Client: A methionine sits amid the site on my target, a DUF3791 domain-containing protein from Lentisphaerota. What should a minibinder put around it?

The target is: MTQEEKKLAFISFCVEEYKTRIGAEGGKVMDFFRRNGVLDYLLENYEVLHSFGANEIIKDIECFLRNRNKSL

The starting binder is: MSEEEYEKLFKKFEDAAREKIKDWDIDPEERERIVDLMVYALFIAIYLFGPSPEELDYETYDKALKIAKKILDEL

Folding the sequences together gives this model.
Amino acid sequence: MTQEEKKLAFISFCVEEYKTRIGAEGGKVMDFFRRNGVLDYLLENYEVLHSFGANEIIKDIECFLRNRNKSL
Amino acid sequence: MSEEEYEKLFKKFEDAAREKIKDWDIDPEERERIVDLMVYALFIAIYLFGPSPEELDYETYDKALKIAKKILDEL
Repeated sequence: MTQEEKKLAFISFCVEEYKTRIGAEGGKVMDFFRRNGVLDYLLENYEVLHSFGANEIIKDIECFLRNRNKSL
Repeated sequence: MSEEEYEKLFKKFEDAAREKIKDWDIDPEERERIVDLMVYALFIAIYLFGPSPEELDYETYDKALKIAKKILDEL
């Protein structure tokens, strides 16, 4: 897979994992991530974040949102 | 992008994803997860990498499907 494809897969995985853990609709999670800079954040930090396990990735996303006072 | 534009694009991608796998013999729950993952990949590609939604081609939908399957194999 290309680097772009790997990044797409990683970010898509993050949306699905977040959706599953909080019990929300995927379309709402995706729009929320788009609106609040989470998609951009995941892209910008791909090199570090993609090596984390799912639990650590979700904790990192939650920390990002908390520091910006954002909630779904 | 407005909420209405987002919802329209999401629906468009969802319909295309469903059409692509309409003949697959998989259970309804797995079907919905594949559709959702394809839609995420398509939207993220546009949002982060910049092709317009109208410029998405058949090859891009195939790529989204490959990504969706890879994610499900890891879940």

Consultant: That is target Met30, initially touched by binder Tyr6 on helix 1 and by Tyr40, Phe43 and Ile44 on helix 2. Every structure and binding verdict here is computed, not measured.

Client: What does Arg33→Leu/Phe43→Tyr do on binder helix 2?

Consultant: This mutant is predicted to bind worse. Position 33 trades its salt bridge with target Glu16 for packing, while Tyr43 adds a hydrogen bond to target Arg34. Binder Ile44 loses target Leu39. Either edit could be responsible.

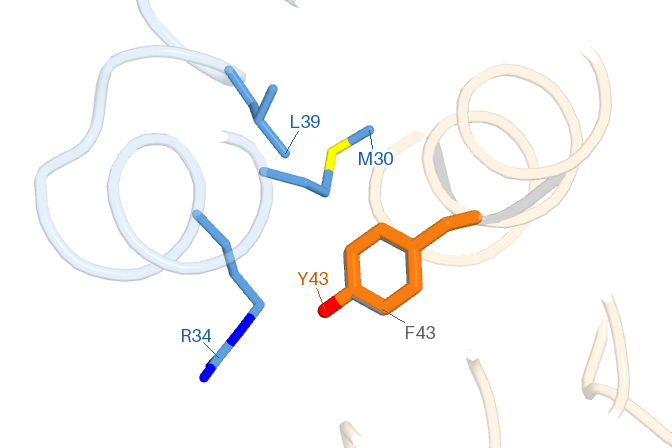
Phe43→Tyr, old side chain gray and new orange, with target Met30, Arg34 and Leu39 in blue. Here and below, any dashes link polar atoms that lie close in one sampled model; the text goes by what most predictions agree on, which may be fewer bonds.

Client: And Phe43→Trp/Tyr47→Lys, on the same helix?

Consultant: It ranks far lower, with no reliable placement on the target. The original rings cover target Met30, Arg34, Leu39 and Asp40. Extra bulk, or a positive charge near Arg34, may disrupt that fit.

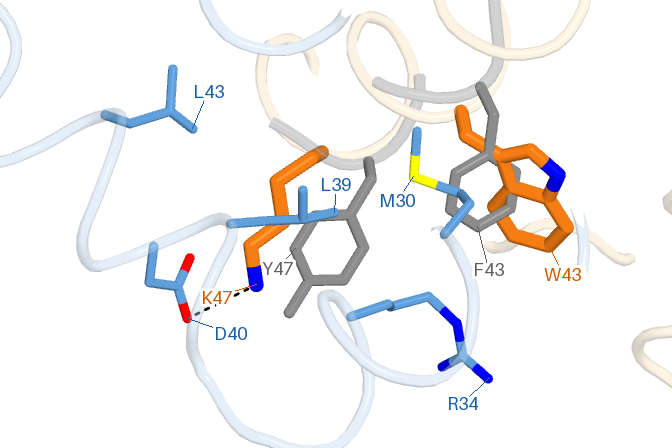
Phe43→Trp/Tyr47→Lys with target Met30, Arg34, Leu39 and Asp40.

Client: What about Tyr61→Phe on helix 3?

Consultant: Predicted binding is reduced. Neither ring touches the target consistently, so the contacts offer no explanation.

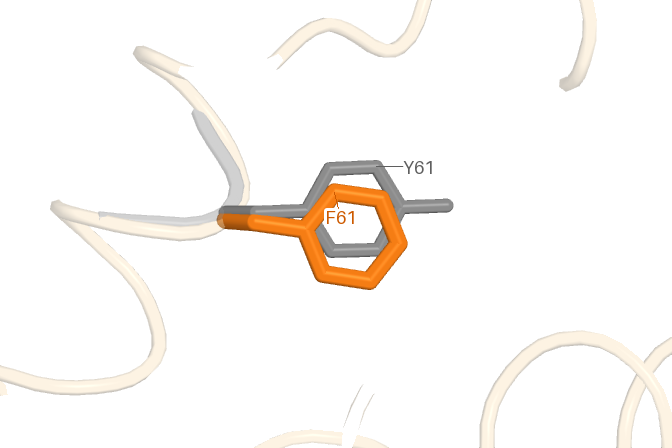
Tyr61→Phe, with no target residue near enough to draw.

Client: Ile44→Trp/Phe49→Gln, on helix 2?

Consultant: That ranks lower. Trp44 keeps target Leu8 and Ile11 and reaches Leu43, but loses Ser12, Met30 and Leu39. Gln49 gives up the ring's contacts with target Glu4, Leu8 and Leu43. The binder shifts and its Tyr6 loses both hydrogen bonds, suggesting that this nonpolar patch helps position helix 1 too.

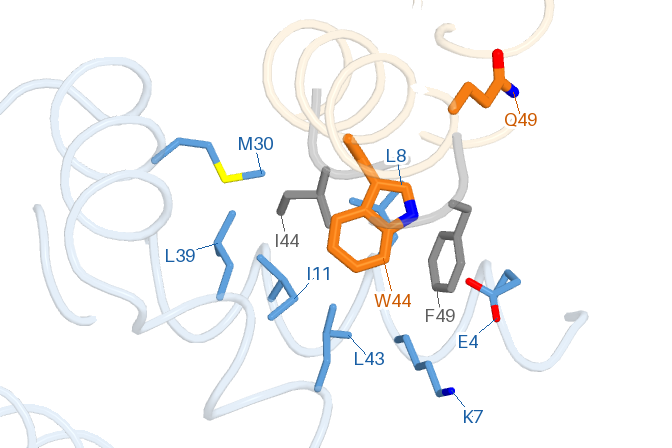
Ile44→Trp/Phe49→Gln with target Leu8, Ile11, Met30 and Leu43.

Client: How about Arg33→Ile/Leu75→Met, on helix 2 and the tail?

Consultant: It is predicted to bind better and replaces the starting design as the incumbent. The salt bridge to target Glu16 and the tail's packing against target Phe13 disappear, and both new residues only graze Glu16. Binder Ile67 gains target Glu5, but the contacts don't clearly explain the improvement.

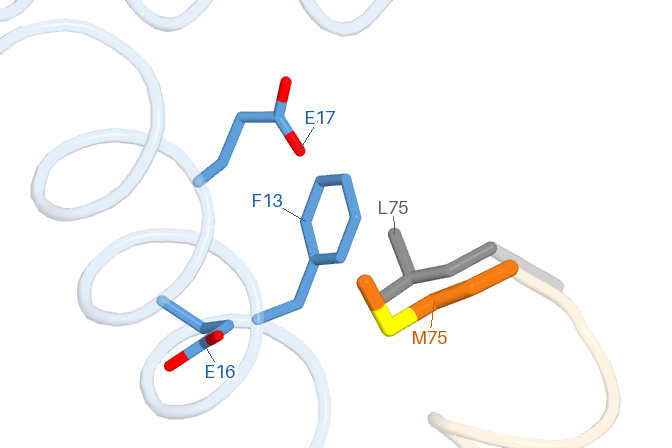
Leu75→Met with target Phe13, Glu16 and Glu17.

Client: Leu37→Phe, on helix 2?

Consultant: Predicted binding is greatly reduced. Both side chains lie against target Ser12 and Glu16, but binder Ala41 loses its backbone hydrogen bond to Ser12, and binder Ile44 and Ile71 lose target Leu39 and Phe13, respectively. The ring is probably too bulky for the helices to sit closely.

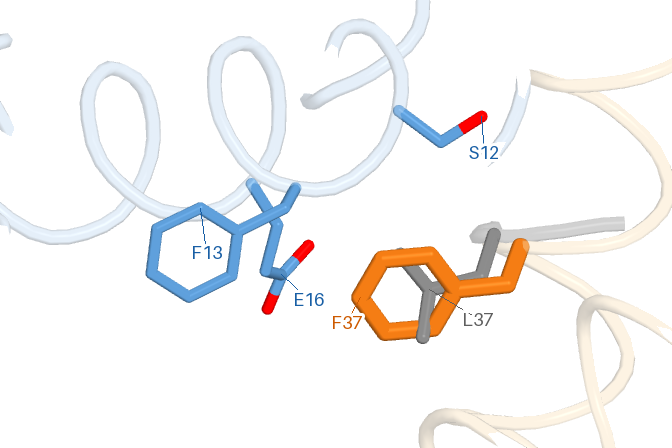
Leu37→Phe with target Ser12, Phe13 and Glu16.

Client: What happens with Tyr6→His on helix 1?

Consultant: The mutant ranks lower. Tyrosine hydrogen-bonds to the backbone of target Gly27 and Asp31. Histidine still touches target Met30 and Asp31 but makes neither bond, perhaps because it is shorter. Binder Tyr47 also lets go of target Asp40.

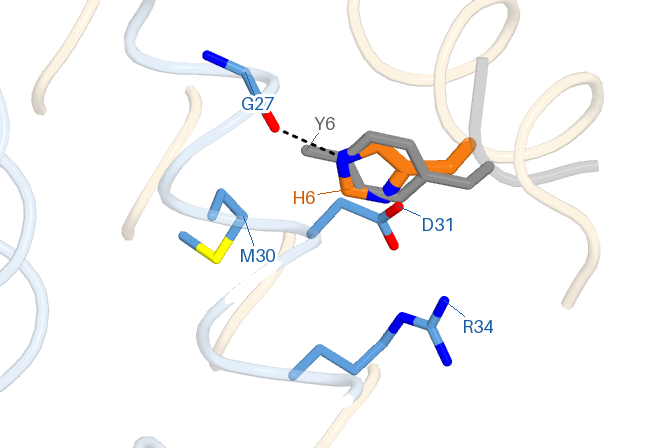
Tyr6→His with target Gly27, Met30, Asp31 and Arg34.

Client: And Tyr6→His/Ile44→Leu?

Consultant: This pair is predicted to bind far worse. His6 keeps the bond to target Gly27 but not Asp31. Leu44 retains most of isoleucine's contacts, though it and binder Ala45 lose target Leu8. The drop exceeds that for histidine alone, so the altered branching seems costly in this combination.

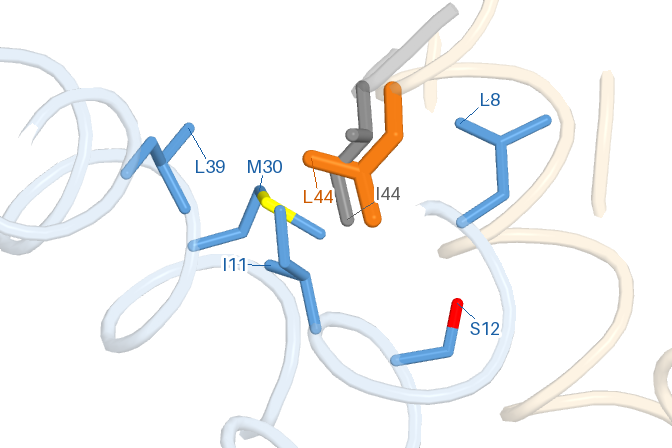
Ile44→Leu with target Leu8, Ile11, Ser12, Met30 and Leu39.

Client: What about Tyr6→His/Ile33→Arg?

Consultant: It ranks far below the incumbent. His6 only brushes target Gly27 and Asp31, and the restored arginine finds no lasting partner, not even target Glu16. Comparison with histidine alone suggests that isoleucine suits position 33 better than arginine.

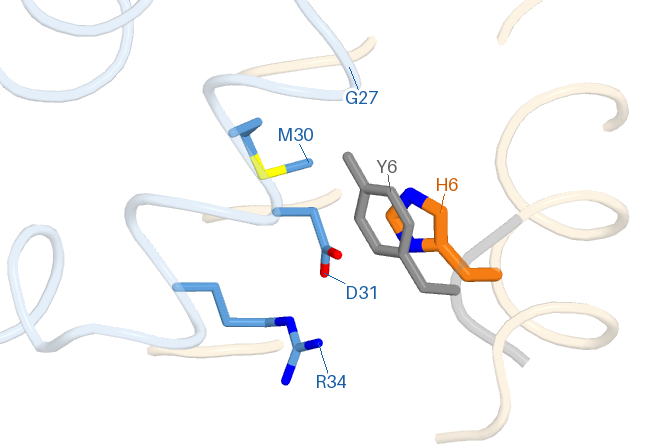
Tyr6→His beside target Gly27, Met30, Asp31 and Arg34.

Client: Ala41→Ile/Tyr47→Ile, both on helix 2?

Consultant: Predicted binding is improved, and both edits carry forward. Position 41 swaps its backbone hydrogen bond to target Ser12 for light contact with Leu8 and Ser12. Ile47 keeps target Arg34 and Leu39 but drops Asp40, hydrogen bond included. Those bonds appear dispensable here, though neither edit can take sole credit.

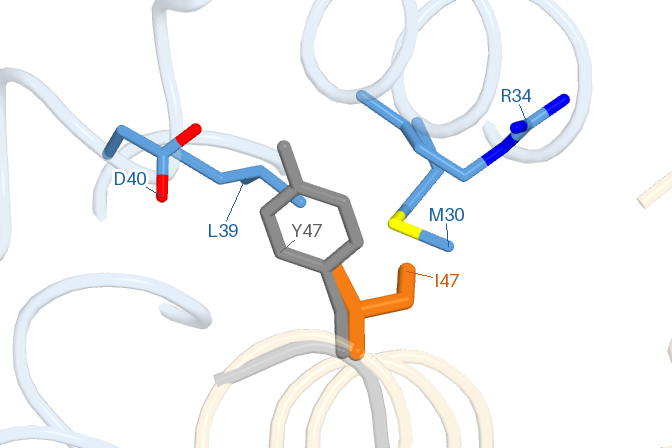
Tyr47→Ile with target Met30, Arg34, Leu39 and Asp40.

Client: What does Ile44→Leu do by itself now?

Consultant: Predicted binding is essentially unchanged, so isoleucine stays. Leucine loses target Leu8 and picks up Met30, which isoleucine doesn't touch in this incumbent. That exchange may even out, whereas the earlier leucine mutant had no such gain.

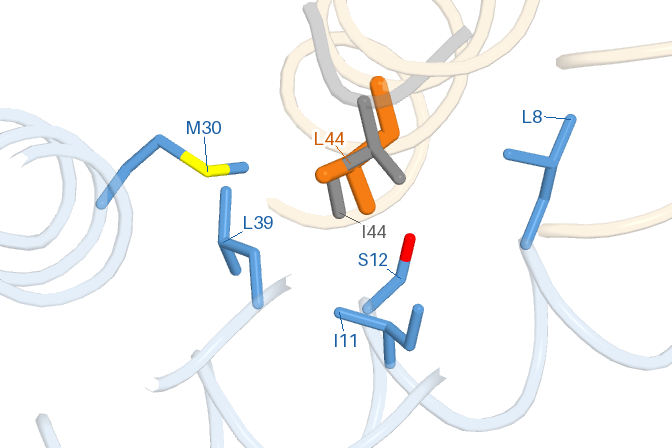
Ile44→Leu among target Leu8, Ile11, Ser12, Met30 and Leu39.

Client: Tyr6→Asn/Ile67→Asn, on helices 1 and 3?

Consultant: It is predicted to bind much worse, and no dependable pose emerges. In the incumbent, Tyr6 bonds to the target backbone and Ile67 rests against target Met1, Glu5 and Ala9. Small polar replacements may remove too much packing, but their effects can't be separated.

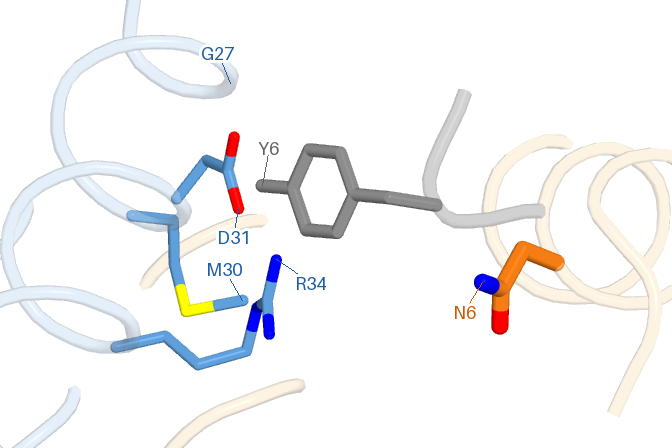
Tyr6→Asn, overlaid on the incumbent's pose, with target Gly27, Met30, Asp31 and Arg34.

Client: And Phe43→Leu on helix 2?

Consultant: This mutant ranks higher and becomes the incumbent. Leucine touches target Met30, as the ring does. Binder Met1 gains a backbone hydrogen bond to target Arg34, and binder Glu3 forms a salt bridge with that arginine, despite nearing the like charge of target Asp31. The smaller side chain may let helix 1 settle closer.

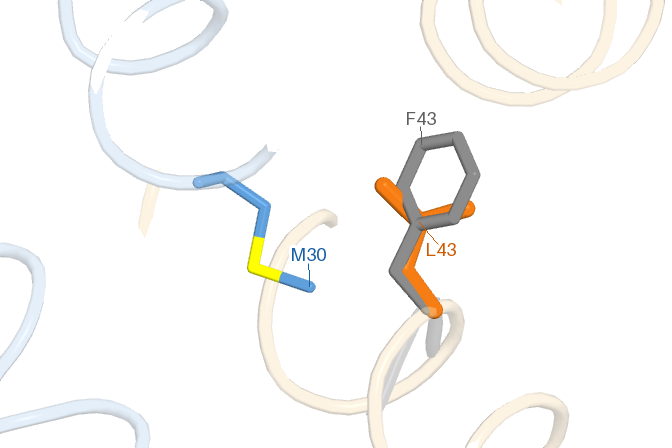
Phe43→Leu with target Met30.

Client: How does Tyr6→His fare in this background?

Consultant: It ranks about level, and tyrosine is retained. Both backbone hydrogen bonds go, as do binder Glu3's salt bridges to target Arg34 and Arg35, while binder Phe10 gains target Gly26. The contacts don't explain this tolerance, but tyrosine's advantage apparently depends on its surroundings.

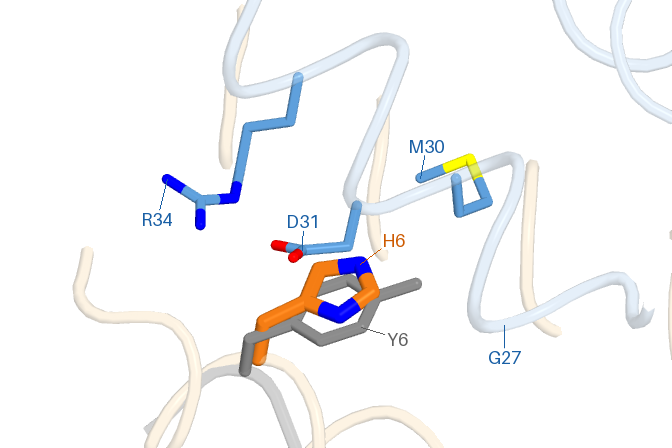
Tyr6→His near target Gly27, Met30, Asp31 and Arg34.

Client: Phe10→Trp/Ser52→Glu, on helix 1 and a loop?

Consultant: Predicted binding is about the same, so neither is kept. Tryptophan extends contact from target Gly27 to Gly26 and Met30, while position 52 has no stable contact either way. Wider coverage brings this pair no evident benefit.

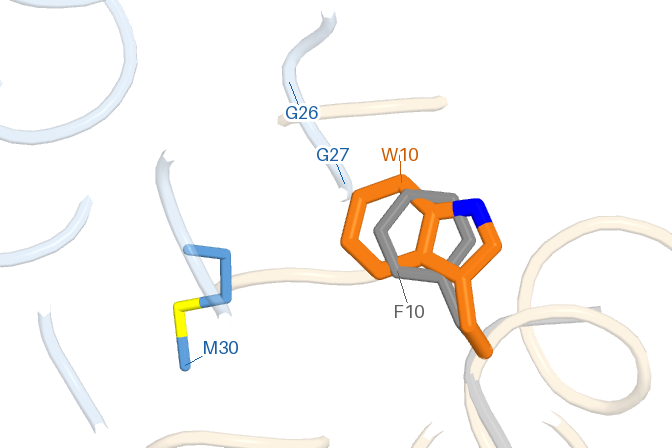
Phe10→Trp with target Gly26, Gly27 and Met30.

Client: Lys70→Trp, on helix 3?

Consultant: The ranking hardly moves, and the incumbent stands. Tryptophan keeps lysine's contact with target Met1 and adds Ala9, perhaps too peripheral a gain to matter.

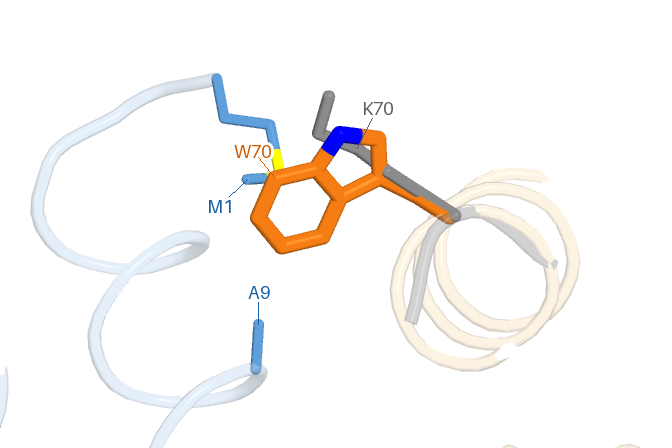
Lys70→Trp with target Met1 and Ala9.

Client: Which design comes out best, and what does this target want?

Consultant: The best carries Arg33→Ile/Ala41→Ile/Phe43→Leu/Tyr47→Ile/Leu75→Met. It is predicted to bind far better than the start, with a confidently modelled interface.

Its sequence is: MSEEEYEKLFKKFEDAAREKIKDWDIDPEEREIIVDLMVYILLIAIILFGPSPEELDYETYDKALKIAKKILDEM

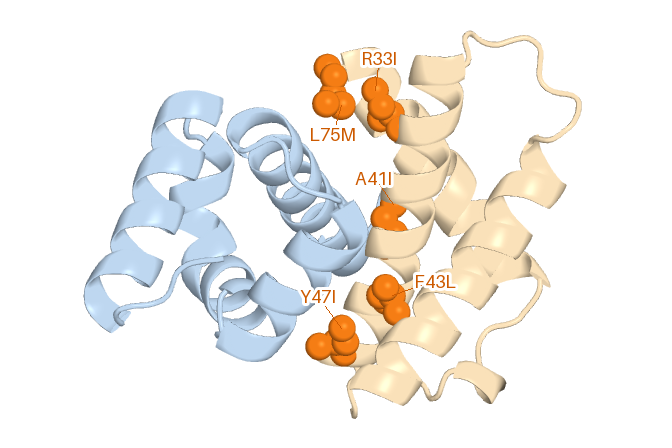
The final complex, target pale blue and binder pale orange, with side chains changed from the start as orange spheres.

Consultant: The predictions favor a largely nonpolar helix 2. Binder Ile44, Leu48 and Phe49 cover the target patch around Leu8, Leu39 and Leu43. Binder Tyr40 hydrogen-bonds to target Glu16, and binder Asp36 pairs with target Lys19, though neither is tested by an edit.

On the binder, they favor leucine over phenylalanine at 37 and 43, isoleucines at 41 and 47 together, and Ile33 alongside Met75. Tyr6, reaching the target backbone, and Ile44 are the safer choices, with histidine and leucine, respectively, tolerated only in some backgrounds. Tyr61 is worth keeping too. They disfavor the paired edits that put tryptophan at 43 or 44 and a polar residue at 47 or 49, and asparagines at both 6 and 67. At the edited positions along helix 2, medium-sized aliphatic side chains generally fare better than added aromatic bulk.